The binder, a nanobody, covered a surface of helices and strands on the DUF1817 domain-containing protein from Synechococcus elongatus. Nonpolar side chains from one helix lay alongside the strands, with charged and aromatic residues around them. All structures and outcomes described here were predicted by computation, and none was tested at the bench.

Target sequence: MPPTFASDQAWQAAEAVLQPSFIRLIDNLRQVLEASDWQHQVDQQLLWPEGTSDQEQQRWQDLELQLYRASEAEAPALEQELAALPTPQPVYTLQLDQGDRHHQFDLWELCWQLCCPAWQPSGDYDGQVDPVLLTPDGECDWDRLEIKTRQFVEQLLAQVNAASAPETVSDR

Starting nanobody sequence: EVQLVESGGGLVQAGGSLRLSCVASGITSRSDMQAWYRQPPGNERDWVATILGKGSFYADSVKGRFTVSRDNAKNTLYLQMNSLEPEDTATYYCWDFAEIIWGQGTLVTVSS

Residues are numbered sequentially along each chain, rather than by an antibody scheme. CDR1, CDR2 and CDR3 are the nanobody's variable loops.

The first step, S29L in CDR1, was predicted to underperform the starting design. Ser29 had grazed the target's Tyr68, whereas leucine found no lasting partner, although the binder's Thr28 now rested against that ring. The added nonpolar surface apparently went unused, and the starting sequence remained the working design.

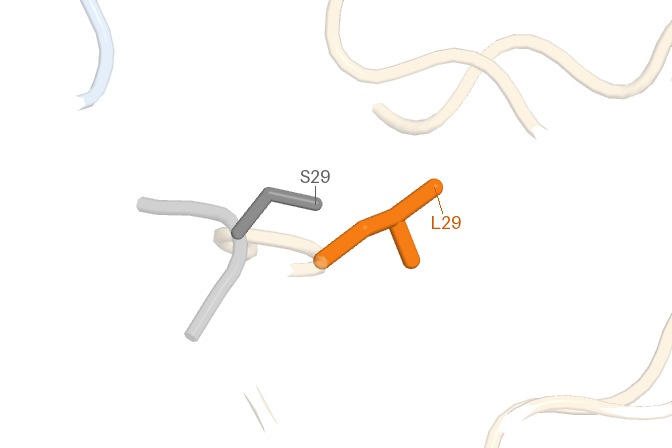
S29L is shown with the old binder laid onto the new pose; in close-ups the old side chain is gray, the new one orange, and target residues, when near enough to draw, blue. Each close-up shows one of several predicted models, with close polar atoms joined by dashes; the description keeps to bonds found in a majority of the models.

With T28Q and D32R in CDR1, the working design remained the better predicted binder. Glutamine lost threonine's light contact with the target's Leu65 and Arg69. Arg32 formed a salt bridge to the target's Glu64 but gave up Asp32's hydrogen bond to the target's Tyr92. That may have been a poor exchange, though either mutation could have been responsible.

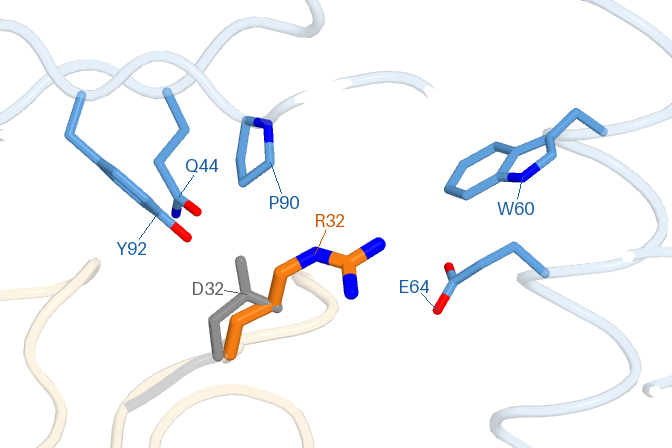
D32R is shown among target residues Gln44, Trp60, Glu64, Pro90 and Tyr92.

Once S29V in CDR1 and T50K in CDR2 were introduced, the modelled interaction weakened sharply. The variant could not be placed reliably, so its contacts were unknown. Thr50 had lain against the target's Ile23, and a long, charged lysine would plausibly suit that nonpolar spot badly, but its effect was not separated from the valine's.

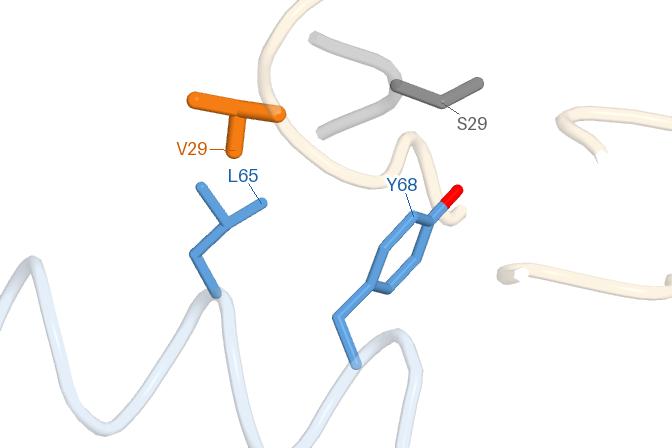
S29V is shown near target Leu65 and Tyr68, with the variant laid onto the earlier design's pose.

As a result of S31L, L52Q, F97E and A98M, spread over all three loops, much predicted affinity was lost. Again no dependable pose emerged. Ser31 and Ala98 had only skimmed the target, but Leu52 had covered its Gln19 and Ile23, and Phe97 had sat in a pocket formed by its Phe22, Ile26, Val42, Tyr92 and Leu107. Burying glutamate's charge there was one possible cost among several.

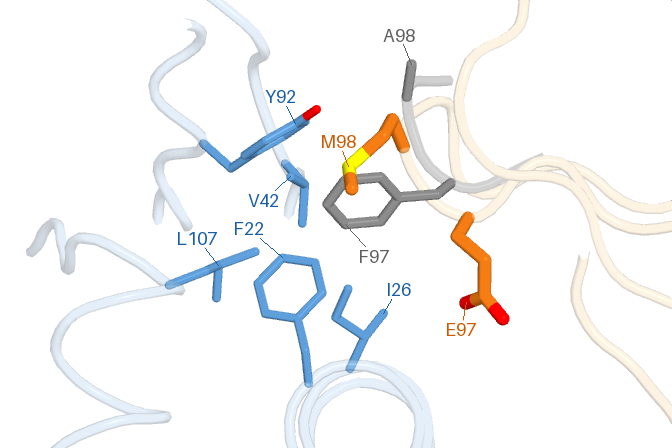
F97E and A98M are shown with target Phe22, Ile26, Val42, Tyr92 and Leu107.

D32G left the nanobody a weaker predicted binder. Glycine only brushed the target's Tyr92, to which aspartate had hydrogen-bonded, and a new bond from framework Asn75 to the target's Tyr68 did not compensate. Both replacements of Asp32 had thus lost the same bond, suggesting that it was useful in this setting.

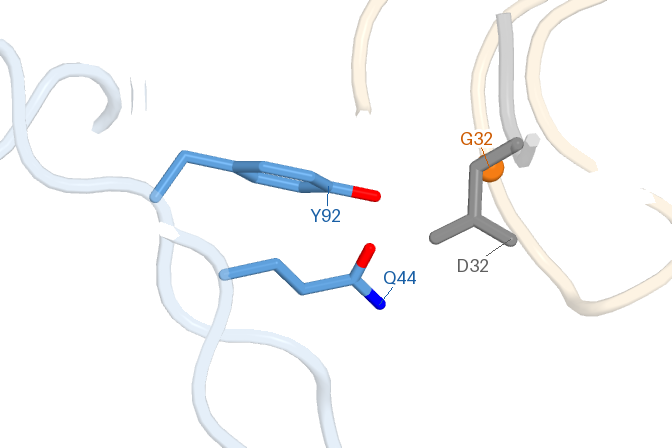
D32G is shown beside target Gln44 and Tyr92.

The pair F57Q in CDR2 and F97H in CDR3 fell far short of the working design in the predictions, yielding no trustworthy pose. Phe57 had lain across the target's Gln19, Pro20, Ile23 and Trp142, while Phe97 occupied the pocket. Making both positions more polar at once may have removed too much nonpolar contact.

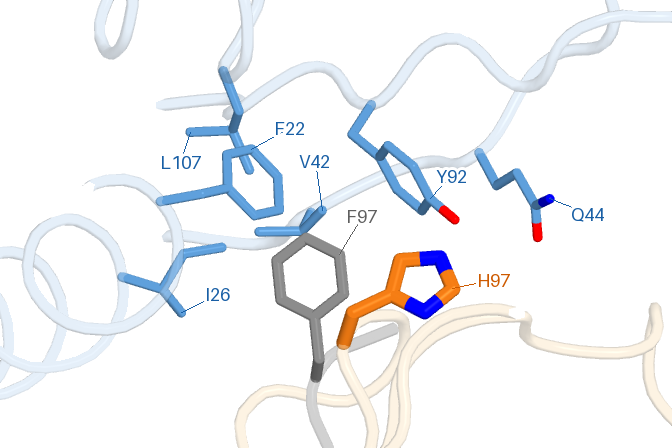
F97H is shown with target Phe22, Ile26, Val42, Gln44, Tyr92 and Leu107.

With F97P alone, the working design was roughly matched in computed binding. Of the target's pocket residues, proline touched only Tyr92, while the binder's Asp32 gained contact with the target's Pro90. The contacts did not explain why so much packing could be spared, but the result cautioned against blaming the earlier losses simply on the missing ring. Phenylalanine was retained, and the working design was still the starting sequence.

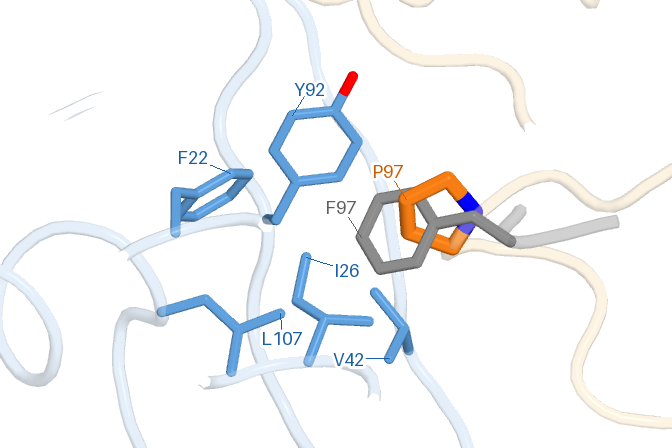
F97P is shown against target Phe22, Ile26, Val42, Tyr92 and Leu107.

Once S29R and M33Y were made in CDR1, the predicted interaction strengthened, and both entered the working design. Tyr33 met the same target residues as methionine, namely Phe22, Ile23 and Ile26, and its broad, rigid ring may have fitted them better. Arg29 only grazed the target's Gln44 and Leu46, while the binder's Asn75 gained a hydrogen bond to the target's Tyr68. Neither mutation could be credited alone.

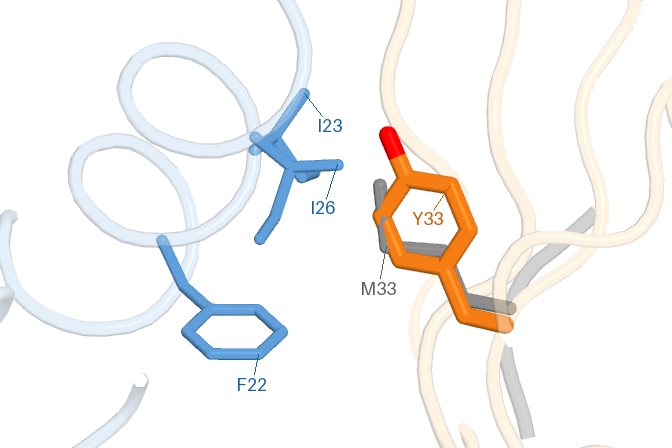
M33Y is shown with target Phe22, Ile23 and Ile26.

Through F57H in CDR2, predicted affinity was gained, and the mutation was kept. Histidine still lay against the target's Gln19, Pro20 and Ile23, though no longer Trp142 in this model, and added a hydrogen bond to Gln19. Nearby, the binder's Leu52 exchanged contact with the target's Ile23 for its Trp108. A flat ring bearing nitrogen atoms seemed well suited to this partly polar patch.

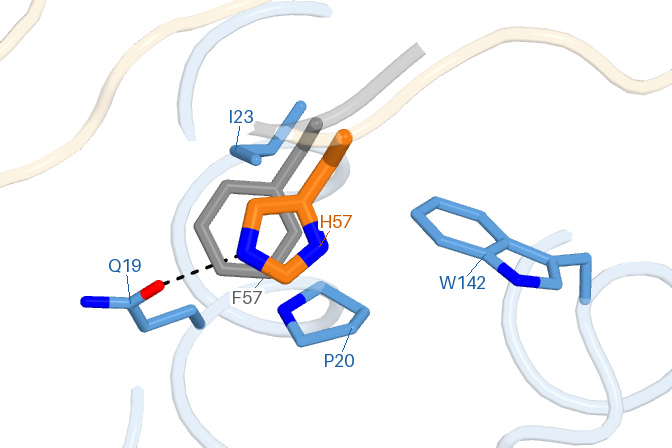
F57H is shown with target Gln19, Pro20, Ile23 and Trp142.

T50S and G55R, also in CDR2, left a weaker binder in the model and were not kept. Serine maintained contact with the target's Ile23. Where glycine had barely reached the target's Gln19, arginine lay against it and made both a salt bridge and a backbone hydrogen bond to the target's Glu15. However, the binder's Trp95 and Ile100 lost contact with the target's Arg30 and His40, respectively. Gains in one loop may have been paid for in another.

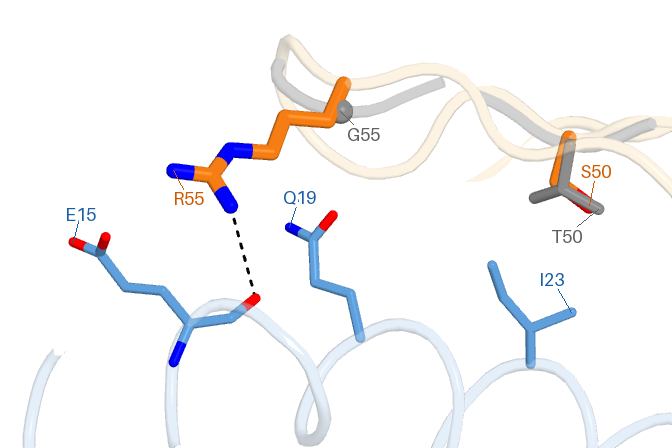
G55R and T50S are shown with target Glu15, Gln19 and Ile23.

The next step, I100Q in CDR3, was predicted to outperform the working design and was carried forward. Isoleucine had spanned His40, Gln41 and Val42 on a target strand, whereas glutamine touched only Val42. The binder's Tyr33, Leu52 and Trp95 also lost some packing, so the contacts did not account for the gain. A polar side chain may simply have been more comfortable at the edge of the site.

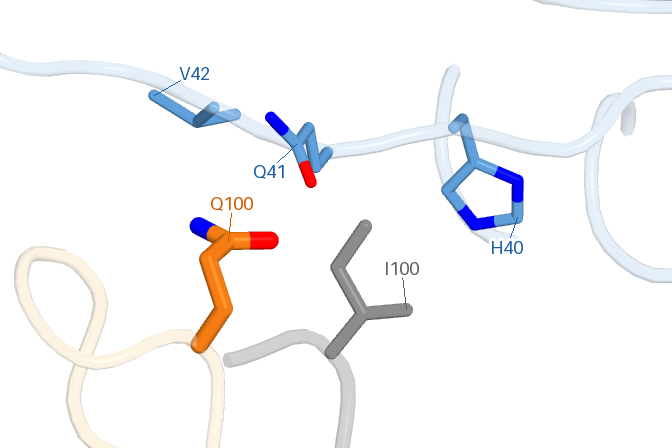
I100Q is shown along target His40, Gln41 and Val42.

With T28E and R30M in CDR1, G53F in CDR2 and A98L in CDR3, the working design was surpassed in predicted binding, and all four were adopted. Phe53 reached the target's Pro90, where glycine had lacked a stable partner. Leu98 lay against the target's Gln44 and Tyr92, extending alanine's faint contact with Gln44. Glu28, like threonine, stayed peripheral.

The binder's Arg30 had paired with the target's Glu64 and leaned on its Tyr68. Arg29 now took over both roles, while Met30 made a backbone hydrogen bond to Tyr68. Broader nonpolar contact with the salt bridge preserved was a reasonable explanation, although no single mutation was isolated.

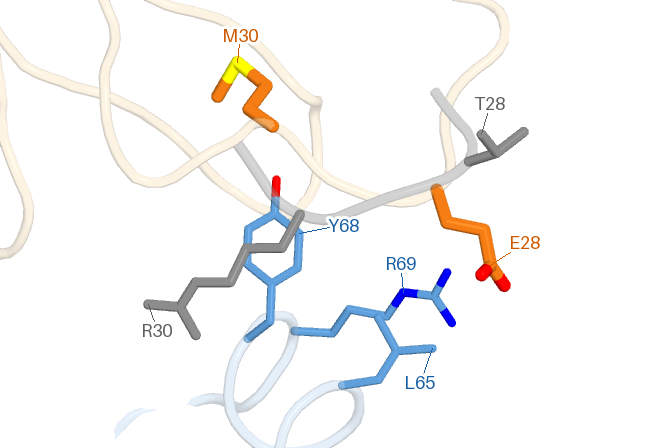
R30M and T28E are shown near target Leu65, Tyr68 and Arg69, with the old binder laid onto the new pose.

Once R29F and M30Y in CDR1 were combined with L98Q and Q100V in CDR3, the computed interaction weakened greatly, and the set was dropped. Both new aromatic residues engaged the target's Tyr68, but the salt bridge to its Glu64 disappeared. Gln98 kept contact with the target's Gln44 and lost Tyr92, and Val100 touched the target's Gln41 in place of His40 and Val42. The binder's Leu52 also left the target's Trp108. Several losses probably added together.

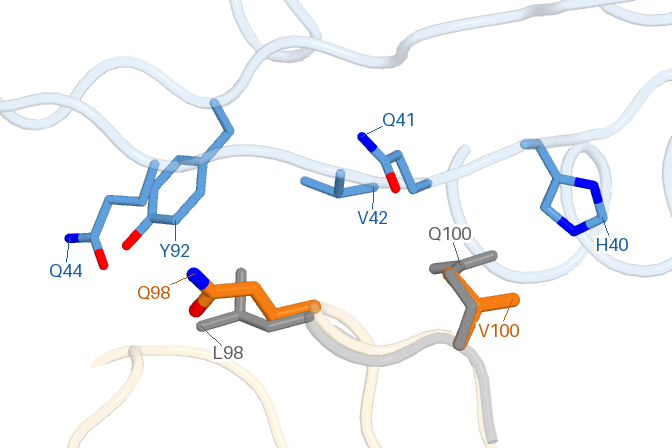
Q100V and L98Q are shown with target His40, Gln41, Val42, Gln44 and Tyr92.

As a result of R29I, predicted affinity was neither appreciably gained nor lost, and arginine stayed. Isoleucine gave up the salt bridge to the target's Glu64 but settled against its Leu65 and Tyr68. Nonpolar packing could apparently substitute for the charge pair on this helix.

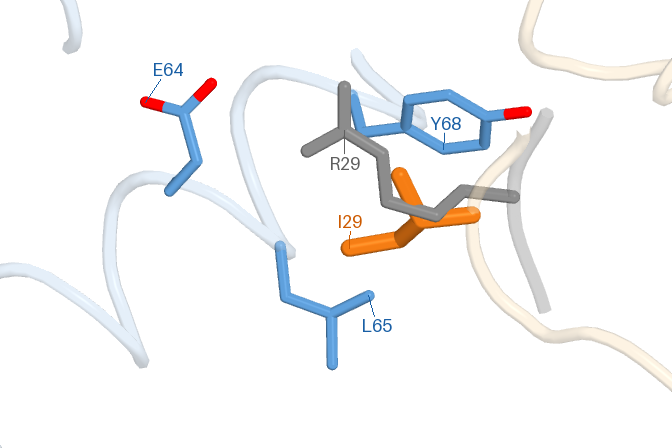
R29I is shown with target Glu64, Leu65 and Tyr68.

R29L in CDR1 with G55L in CDR2 left the nanobody a weaker predicted binder. Leu29 lost the salt bridge and took over the backbone hydrogen bond to the target's Tyr68 from Met30, which shifted onto the target's Glu64 and Leu65. Leu55, like glycine, hardly reached the target's Gln19, while the binder's Leu52 lost its backbone hydrogen bond to that residue and its contact with the target's Trp108. Since the salt bridge had appeared replaceable, these rearrangements may have mattered more.

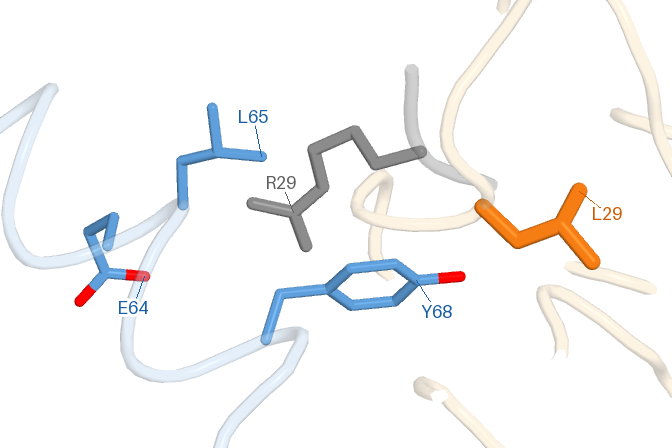
R29L is shown beside target Glu64, Leu65 and Tyr68.

The best design overall therefore carried T28E, S29R, R30M, M33Y, G53F, F57H, A98L and I100Q. It was predicted to bind far better than the starting nanobody, and its interface was modelled with confidence.

Final sequence: EVQLVESGGGLVQAGGSLRLSCVASGIERMSDYQAWYRQPPGNERDWVATILFKGSHYADSVKGRFTVSRDNAKNTLYLQMNSLEPEDTATYYCWDFLEQIWGQGTLVTVSS

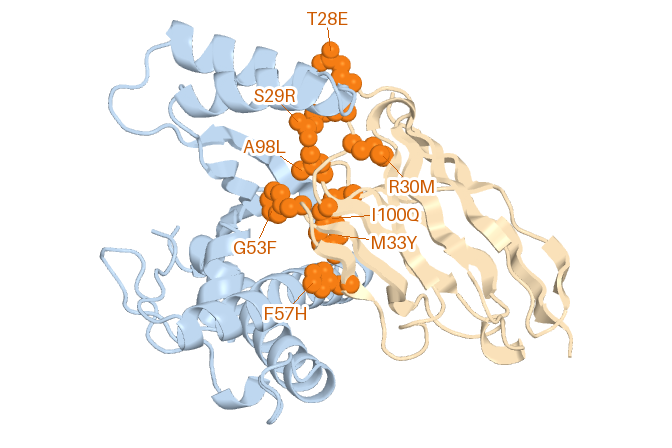
The whole final complex is shown with the target in pale blue, the binder in pale orange, and side chains that differ from the start as orange spheres.

Taken together, the predictions favored a binder that covered the target's Phe22, Ile23 and Ile26 with uncharged, mostly aromatic or aliphatic side chains: Tyr33, Trp47, Thr50, Leu52, Trp95 and Phe97, although proline was tolerated at 97. Around this center, the binder's Tyr37 and Trp102 hydrogen-bonded to the target's Asp27 and Glu34, but neither was varied. The clearest single preferences were for a hydrogen-bonding ring, histidine, at binder position 57 and for polar glutamine at 100. Larger nonpolar residues at 53 and 98 were favored as part of a group, and position 29 could meet the target's Tyr68 helix with either arginine or isoleucine.

The predictions disfavored replacing the binder's Asp32 with glycine. They also disfavored combinations that put charge at 50 or 97, made 57 and 97 polar together, or placed a bulky residue at 55. A new salt bridge at the rim was not enough to improve predicted binding when existing contacts were lost along with it.